Fitting a Minibinder to a Hydrogenase Maturation Protease

A surface that mixes oily and polar groups sets a binder two tasks: it must cover the hydrocarbon closely, and it must supply partners for the polar atoms it takes away from water. The site on this hydrogenase maturation protease, from an Acidobacteriota bacterium, was such a surface, with leucines, a methionine and a phenylalanine lying among serines and charged side chains. The changes in binding described here, like the structures behind them, came from computation and not from experiment.

The target sequence was: MIEKPIVVAALGSPMASDDAVGLHLLKKMDTFSGNIEKKFWADVDGLTLAQELMDLEHRAVFLIDCADMGIPPGETRTFNQNALKLSSSSVSTHGFGVQEALQLVSALGCSIDARIYGVQPFDCSPSTRMTSEMEARFPAILLACRKSIEAFILEKTCA

The starting binder, a helical protein of 91 residues, was: MENEEEEEELEEIDEEQLQRLFRLLARASENPKLDPEEKREVFKIILQMFMEKNGFSEEDQEEVWEILEEFEKFSIEEIMEKIREFFERRR

Co-folded model of the target and the binder:
């Protein structure tokens, strides 16, 4: 009778200003329409992130991430997993983020059904406080992110 | 004296970290959807992250890359054993 819950995970650094936005968003979400497990991955490196994802094999996973996506600060985008194959030259040039971790675990034969909710930061300089601009946008982002999570829950529970 | 301490400290890796590393490498080697070059690329990425996290020098990393240059010349078991022997010497 008990199905494994859908995972909602937030990444970021509490010490890097707006980079903490995903952690803050998830902390403000108390209840969901379905069976949810929350995970907070603060200050995890790329190898640790890949290992955490490996433990979620066969799960549906919603990831909240702060990233430079080349869009206006405070805007958000939803991504599915990137189908491109991981390469060492690309990792050396661009580093190792959420898409690279998902590509890696896929290459390890791990099946995860993932969606990424990206938030464009204003500033990620060292600070325990988000920018005043992000604070001003936070209530609207929270509503939008929660709506995206509920859509994900519906999709994965009706499949 | 400081030189001697750094060399000893840089060679310490616990067994749990090695077991987790080799679990990841084994998963890549066992994936039939990857051709040999793709497996080598995945090995390189995993090993690079592991060695950077554990503070390995560029010289040490080059030794591991030399092992990976022989990826298609040896069985996967032989490659993984060569990598294991490299890290065991660092304990």

The binder met the target mainly through its second and third helices. In each round, a script made one or more replacements in the best design so far, and the variant was compared with that design.

Round 1 tested E52S. The binder's Glu52, in the third helix, had no steady contact with the target. Predicted binding was essentially unchanged, and the starting design was kept. Ser52 made no lasting contact either, so shortening this side chain and removing its charge seemed to matter little in this setting.

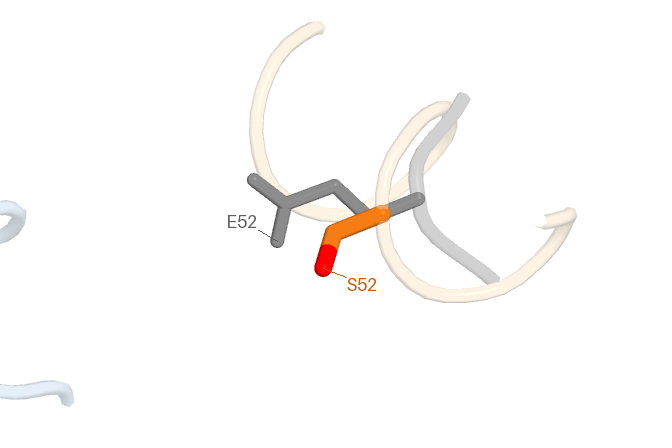
E52S has no target residue near enough to draw; in the close-ups, the old side chain is gray, the new one orange and target residues blue. Throughout, dashed lines are the polar contacts of just the one model drawn; the discussion ignores those that don't recur across predictions.

Round 2 tried L24Y + R27F in the second helix. Leu24 lay against the target's Gln51 and Met54. Arg27 touched the target's Met54 and Leu108, formed a salt bridge with Glu57 and hydrogen-bonded to the backbone of Leu108. The variant was a far poorer predicted binder and was discarded. It could not be placed reliably on the target, so its contacts were unknown. Phenylalanine cannot make arginine's polar bonds, and a buried tyrosine hydroxyl needs a partner, but either replacement could have been responsible.

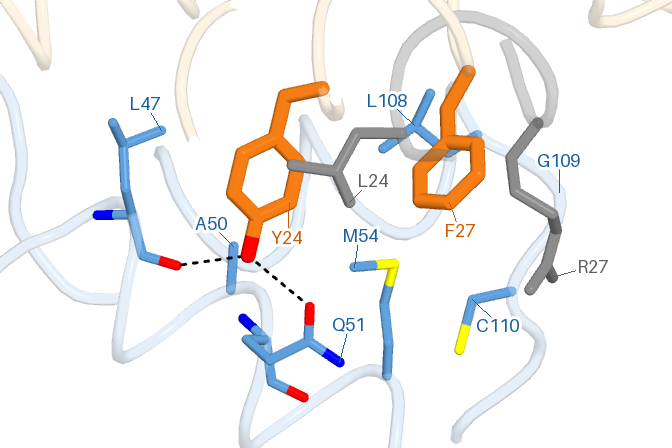
L24Y + R27F is shown with the target's Leu47, Ala50, Gln51, Met54, Leu108, Gly109 and Cys110.

In round 3, L24F changed only the leucine that rested on the target's Gln51 and Met54. Predicted binding was stronger, and this variant became the best design so far. Phe24 kept those neighbors and also reached the target's Leu47, Ala50 and Leu108. The broad ring probably covered a hydrophobic patch that leucine had left partly open, and it brought no polar group that needed satisfying.

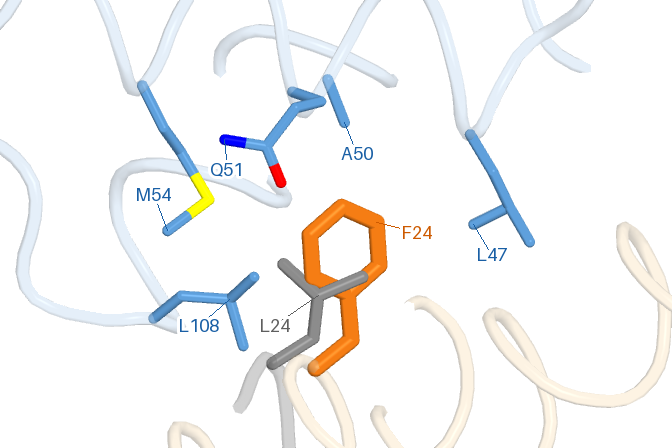
L24F is shown with the target's Leu47, Ala50, Gln51, Met54 and Leu108.

Round 4 introduced N31M + M49L. Asn31, in the loop after the second helix, hydrogen-bonded to the backbone of the target's Ala107, while Met49, in the third helix, sat against the target's Gly46, Leu47 and Phe96. The result was a better predicted binder, and both replacements were carried forward with L24F. Met31 exchanged the hydrogen bond for packing against the target's Leu108 and Gly109. Leu49 kept the same partners as methionine, and Phe24 lost touch with the target's Met54. The gain may have come from added nonpolar contact at position 31, from a less flexible side chain at position 49, or from both.

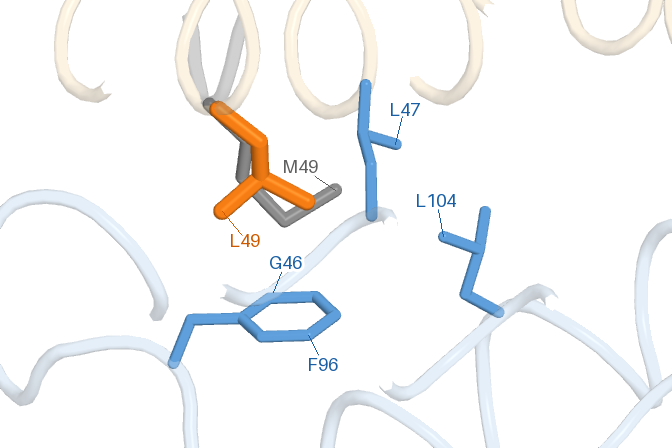
M49L is shown with the target's Gly46, Leu47, Phe96 and Leu104.

Round 5 made two replacements in the third helix, V42I + I45L. Val42 only grazed the target's Leu104, Ala107 and Leu108, whereas Ile45 nestled among its Leu86, Ser87, Ser88, Val91 and Phe96. Predicted binding was much weaker, and the pair was dropped. Ile42 met the target's Leu86 and Ala107, but Leu45 lay against different residues, Glu100, Gln103 and Leu104. The binder's Glu41 and Lys44 lost their hold on the target's Ser88. New contacts from the second helix to the target's Leu47 and Met54 apparently did not offset this rearrangement.

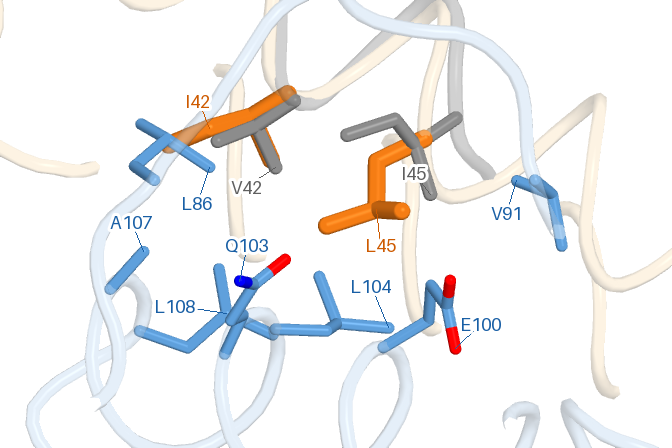
V42I + I45L is shown with the target's Leu86, Val91, Glu100, Gln103, Leu104, Ala107 and Leu108.

Round 6 turned to P36H, near the start of the third helix, where Pro36 made no regular contact with the target. The variant was about equal as a predicted binder and was not adopted. His36 also stayed clear of the target, which probably explained the indifference, although the binder's Ile46 no longer packed against the target's Leu104.

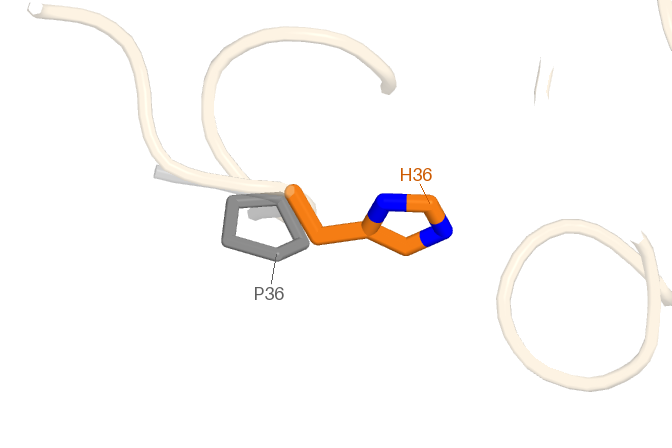
P36H is shown, with no target residue close enough to appear.

Round 7 examined I45L alone, changing the isoleucine held by the target's Leu86, Ser87, Ser88, Val91 and Phe96. Predicted binding was weaker, so isoleucine stayed. Leu45 again lay against the target's Glu100, Gln103 and Leu104, and the binder's Glu41 and Lys44 again parted from Ser88, while its Gln17 and Arg20 picked up contacts elsewhere. Leucine and isoleucine have the same composition but branch at different carbons. This part of the target therefore seemed to select for shape as well as hydrophobicity.

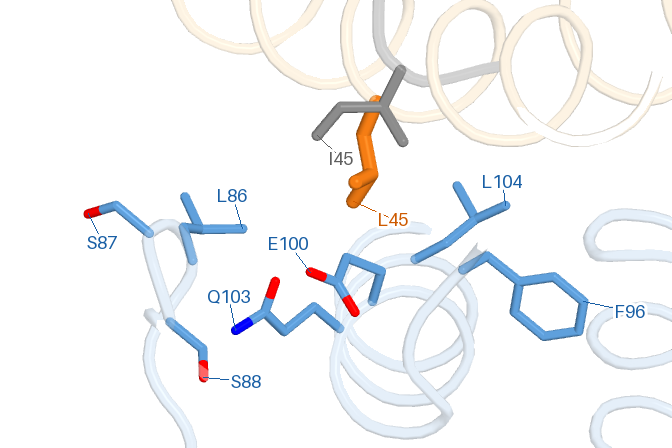
I45L is shown with the target's Leu86, Ser87, Ser88, Phe96, Glu100, Gln103 and Leu104.

Round 8 reversed a charge with E66K. Glu66, in the fourth helix, had no steady partner on the target. Predicted binding held about level, and the best design so far remained in place. Lys66 found no partner either, as might be expected of a position away from the interface.

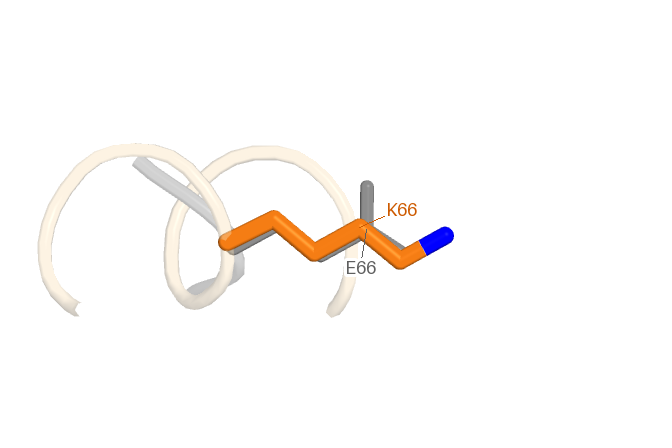
E66K is shown, with no target residue within drawing distance.

In round 9, E38Y + L49F put two aromatic rings on the third helix. Glu38 formed a salt bridge with the target's Lys85, and Leu49 rested on its Gly46, Leu47 and Phe96. This was a much poorer predicted binder and was set aside. Tyr38 touched the target's Ala107 in place of the salt bridge, and Phe49 extended its reach to Glu100, Ala101 and Leu104. Meanwhile, the binder's Ile45 lost the target's Ser87 and Val91, and Glu41 lost its bond to the Ser88 backbone. The missing charge pair, the added bulk or both may have unsettled the helix.

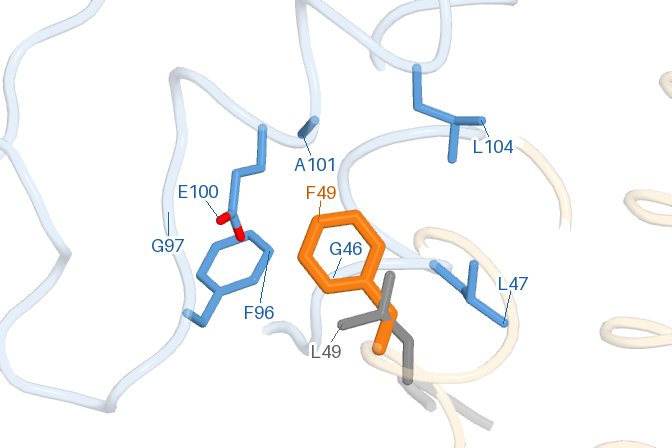
L49F is shown with the target's Gly46, Leu47, Phe96, Gly97, Glu100, Ala101 and Leu104.

Round 10 paired V42I + L49W, enlarging the valine that brushed the target's Leu104, Ala107 and Leu108 and the leucine that met its Gly46, Leu47 and Phe96. Predicted binding weakened, and neither replacement was kept. Ile42 made only the same glancing contacts as valine. Trp49 added the target's Glu100 and Leu104, but the binder's Ile45 lost Phe96, suggesting that the large ring gained surface at its neighbor's expense.

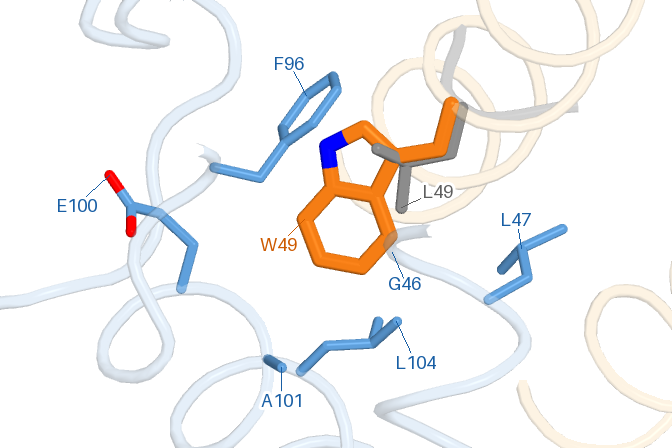
L49W is shown with the target's Gly46, Leu47, Phe96, Glu100, Ala101 and Leu104.

Round 11 tested Q48K + L49W. The binder's Gln48 hydrogen-bonded to the target's Ser92, next to Leu49 on the patch around the target's Phe96. The variant was a poorer predicted binder and was not retained. Lys48 lost the hydrogen bond and only skimmed the target's Val91, while Trp49 spread onto Glu100, Ala101 and Leu104. The binder's Glu41, Lys44 and Ile45 all gave up contacts with the target's Ser87 or Ser88. A loosened grip on this serine-rich stretch was a plausible cause, though it could not be assigned to one replacement.

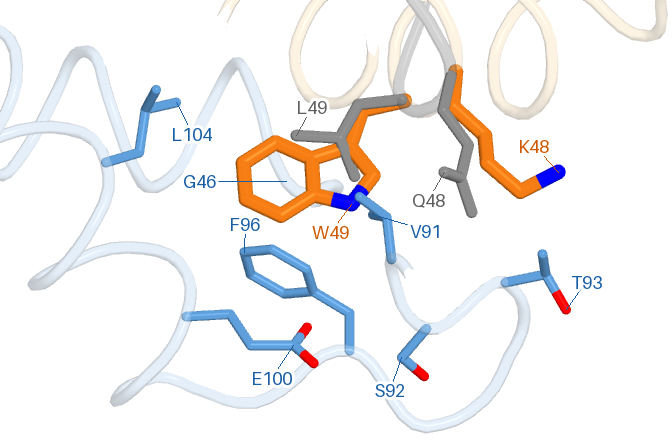
Q48K + L49W is shown with the target's Gly46, Val91, Ser92, Thr93, Phe96, Glu100 and Leu104.

Round 12 returned to E52S, now in the design carrying L24F + N31M + M49L. Glu52 still had no steady contact with the target. This time predicted binding was far weaker, and glutamate was kept. Ser52 made no steady contact, yet the binder's Glu41 lost its hydrogen bonds to the target's Ser88 and Ile45 lost Ser87. Serine favors helices less than glutamate does, but neither that nor the contacts at position 52 explained the difference from round 1.

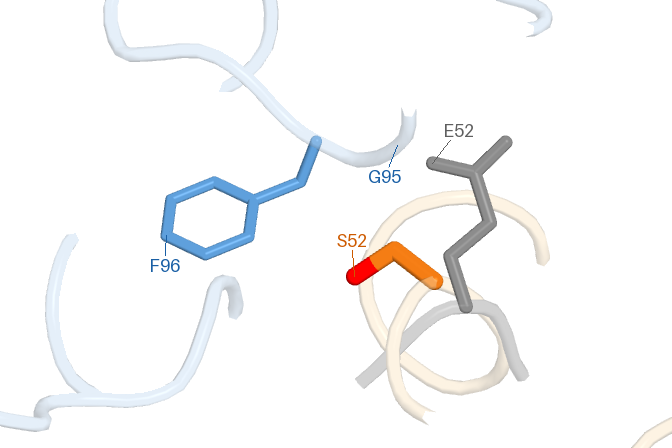
E52S is shown with the target's Gly95 and Phe96, with the old binder laid onto the new pose.

Round 13 combined N3L + L49W. Asn3, near the binder's amino terminus, had no lasting contact with the target, and Leu49 lay on the target's Gly46, Leu47 and Phe96. Predicted binding became much weaker, and the variant was rejected. Leu3 remained out of contact. Trp49 again reached the target's Glu100, Ala101 and Leu104, while the binder's Ile45 lost Val91 and Phe96. Crowding by tryptophan was the likelier cause, although round 12 had shown that a residue without contacts could not be assumed harmless.

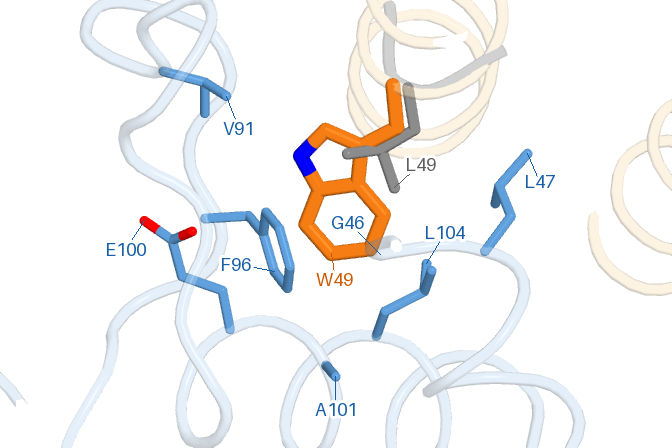
L49W is shown with the target's Gly46, Leu47, Val91, Phe96, Glu100, Ala101 and Leu104.

Round 14 tried K44R, at a third-helix lysine that leaned on the target's Ser88. There was no appreciable change in predicted binding, and lysine remained. Arg44 leaned on the same serine, so either long, positively charged side chain appeared able to serve.

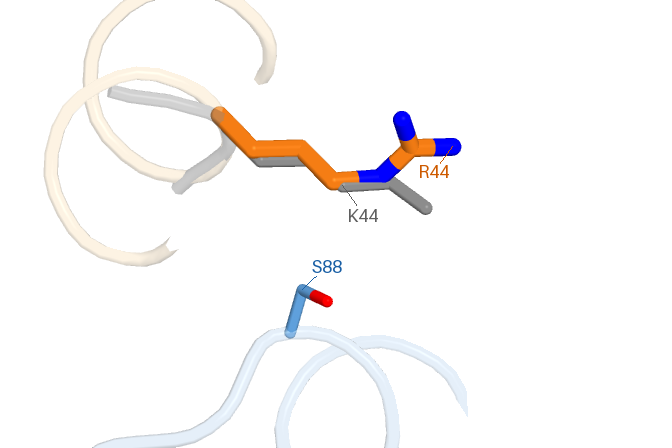
K44R is shown with the target's Ser88.

In round 15, I45L + L49W changed two residues a helical turn apart. Both touched the target's Phe96, with Ile45 also against its Leu86, Ser87, Ser88 and Val91, and Leu49 against its Gly46 and Leu47. The variant was a far poorer predicted binder and went no further. Leu45 made only faint contact with the target's Glu100 and Leu104. Trp49 kept Gly46 and Leu47 and added Glu100, Ala101 and Leu104, but neither residue now packed on Phe96. The binder's Glu41 and Lys44 also left the target's Ser88, as in every variant with Leu45, suggesting that the helix had lost its seating.

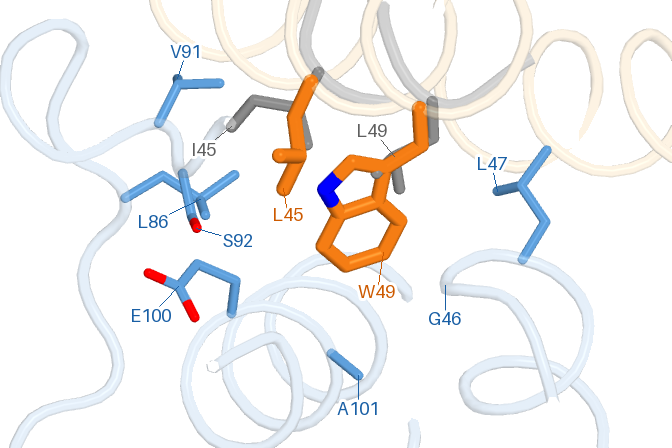
I45L + L49W is shown with the target's Gly46, Leu47, Leu86, Val91, Ser92, Glu100 and Ala101.

Round 16 tested I46R. The binder's Ile46, in the third helix, packed against the target's Leu104. Predicted binding was far weaker, and isoleucine was retained. No dependable arrangement of the complex emerged. The likely difficulty was placing a long, charged side chain in a nonpolar spot, where it would have to shed water without a compensating partner.

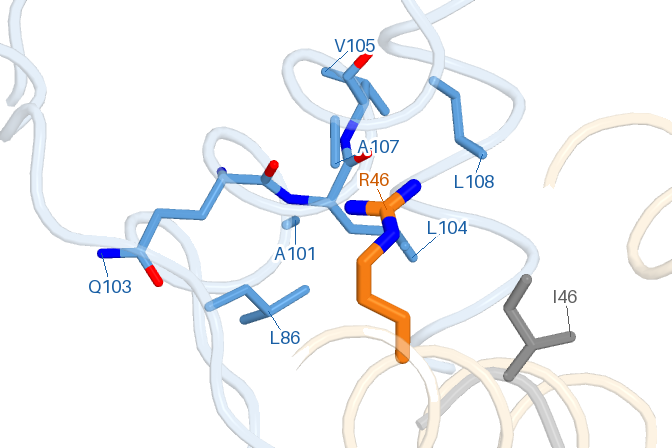
I46R is shown with the target's Leu86, Ala101, Gln103, Leu104, Val105, Ala107 and Leu108, with the variant laid onto the earlier design's pose.

Round 17 made the replacement I45T, at the isoleucine enclosed by the target's Leu86, Ser87, Ser88, Val91 and Phe96. This gave a poorer predicted binder, which was not kept. Thr45 did no more than graze the target's Leu104, and the binder's Glu41 lost its bond to the Ser88 side chain. Threonine branches at the same carbon as isoleucine but is smaller and polar. Taken with the leucine result, this implied that the position needed both isoleucine's shape and its nonpolar bulk.

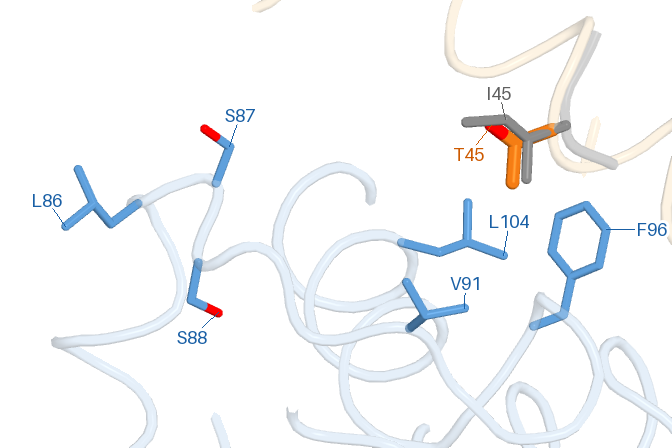
I45T is shown with the target's Leu86, Ser87, Ser88, Val91, Phe96 and Leu104.

Round 18 tried F24G + E41Y. Phe24 covered the target's Leu47, Ala50, Gln51 and Leu108, and Glu41 hydrogen-bonded to both the backbone and the side chain of its Ser88. Predicted binding was much weaker, and the variant was discarded. Its position on the target was too uncertain to yield contacts. Glycine removed the ring and tends to destabilize helices, while tyrosine removed the carboxylate, so either change could have done the damage.

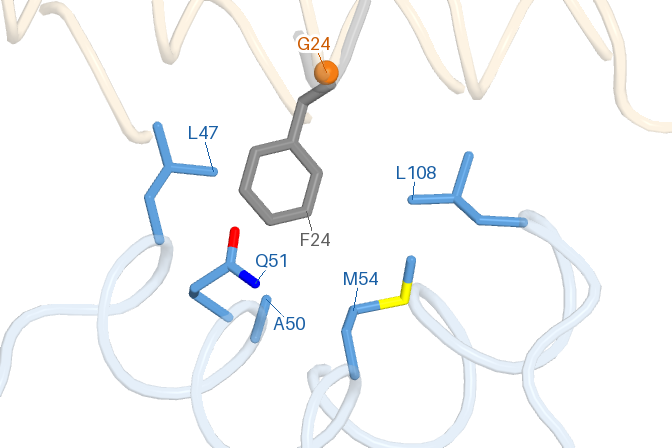
F24G is shown with the target's Leu47, Ala50, Gln51, Met54 and Leu108, with the variant laid onto the earlier design's pose.

The best design overall was the one from round 4, carrying L24F + N31M + M49L. It was a far better predicted binder than the starting design, and its interface was modelled with confidence.

Its sequence was: MENEEEEEELEEIDEEQLQRLFRFLARASEMPKLDPEEKREVFKIILQLFMEKNGFSEEDQEEVWEILEEFEKFSIEEIMEKIREFFERRR

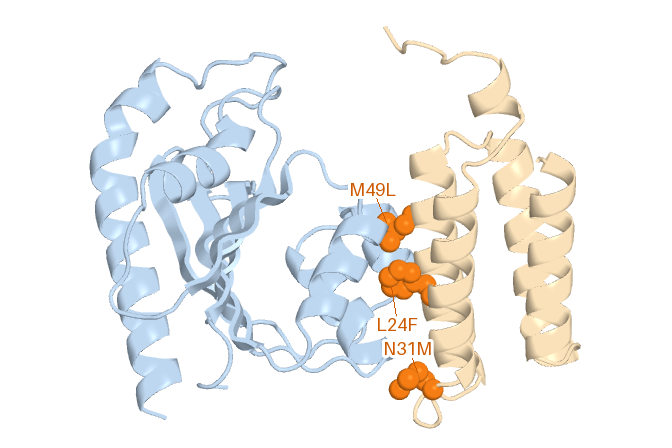
The whole final complex is shown with the target pale blue, the binder pale orange and the side chains that differ from the start as orange spheres.

On this target, the predictions favored closely fitted nonpolar side chains at the center of the interface. Binder position 24 did best with phenylalanine over the target's Leu47, Ala50, Gln51 and Leu108. Position 45 called for isoleucine against the target's Leu86 to Ser88, Val91 and Phe96, and position 46 for a nonpolar side chain against Leu104. Methionine at position 31, beside the target's Leu108 and Gly109, and leucine at position 49, on its Gly46, Leu47 and Phe96, were favored as a pair.

Around this core, the favored design kept polar links from binder to target: Arg20 to Thr48, Arg27 to the Leu108 backbone, Glu38 to Lys85, Glu41 to Ser88, Gln48 to Ser92 and Lys53 to Asp45. None was tested alone, and position 44 accepted lysine or arginine. The predictions argued against leucine or threonine at position 45, arginine at position 46 and, in the later design, serine at position 52. They also disfavored every variant with an aromatic ring at position 49, although each carried a second replacement. Extra contact there came with losses around Ile45 or the target's Ser88, so the predictions favored a side chain that filled its own space and left its neighbors seated.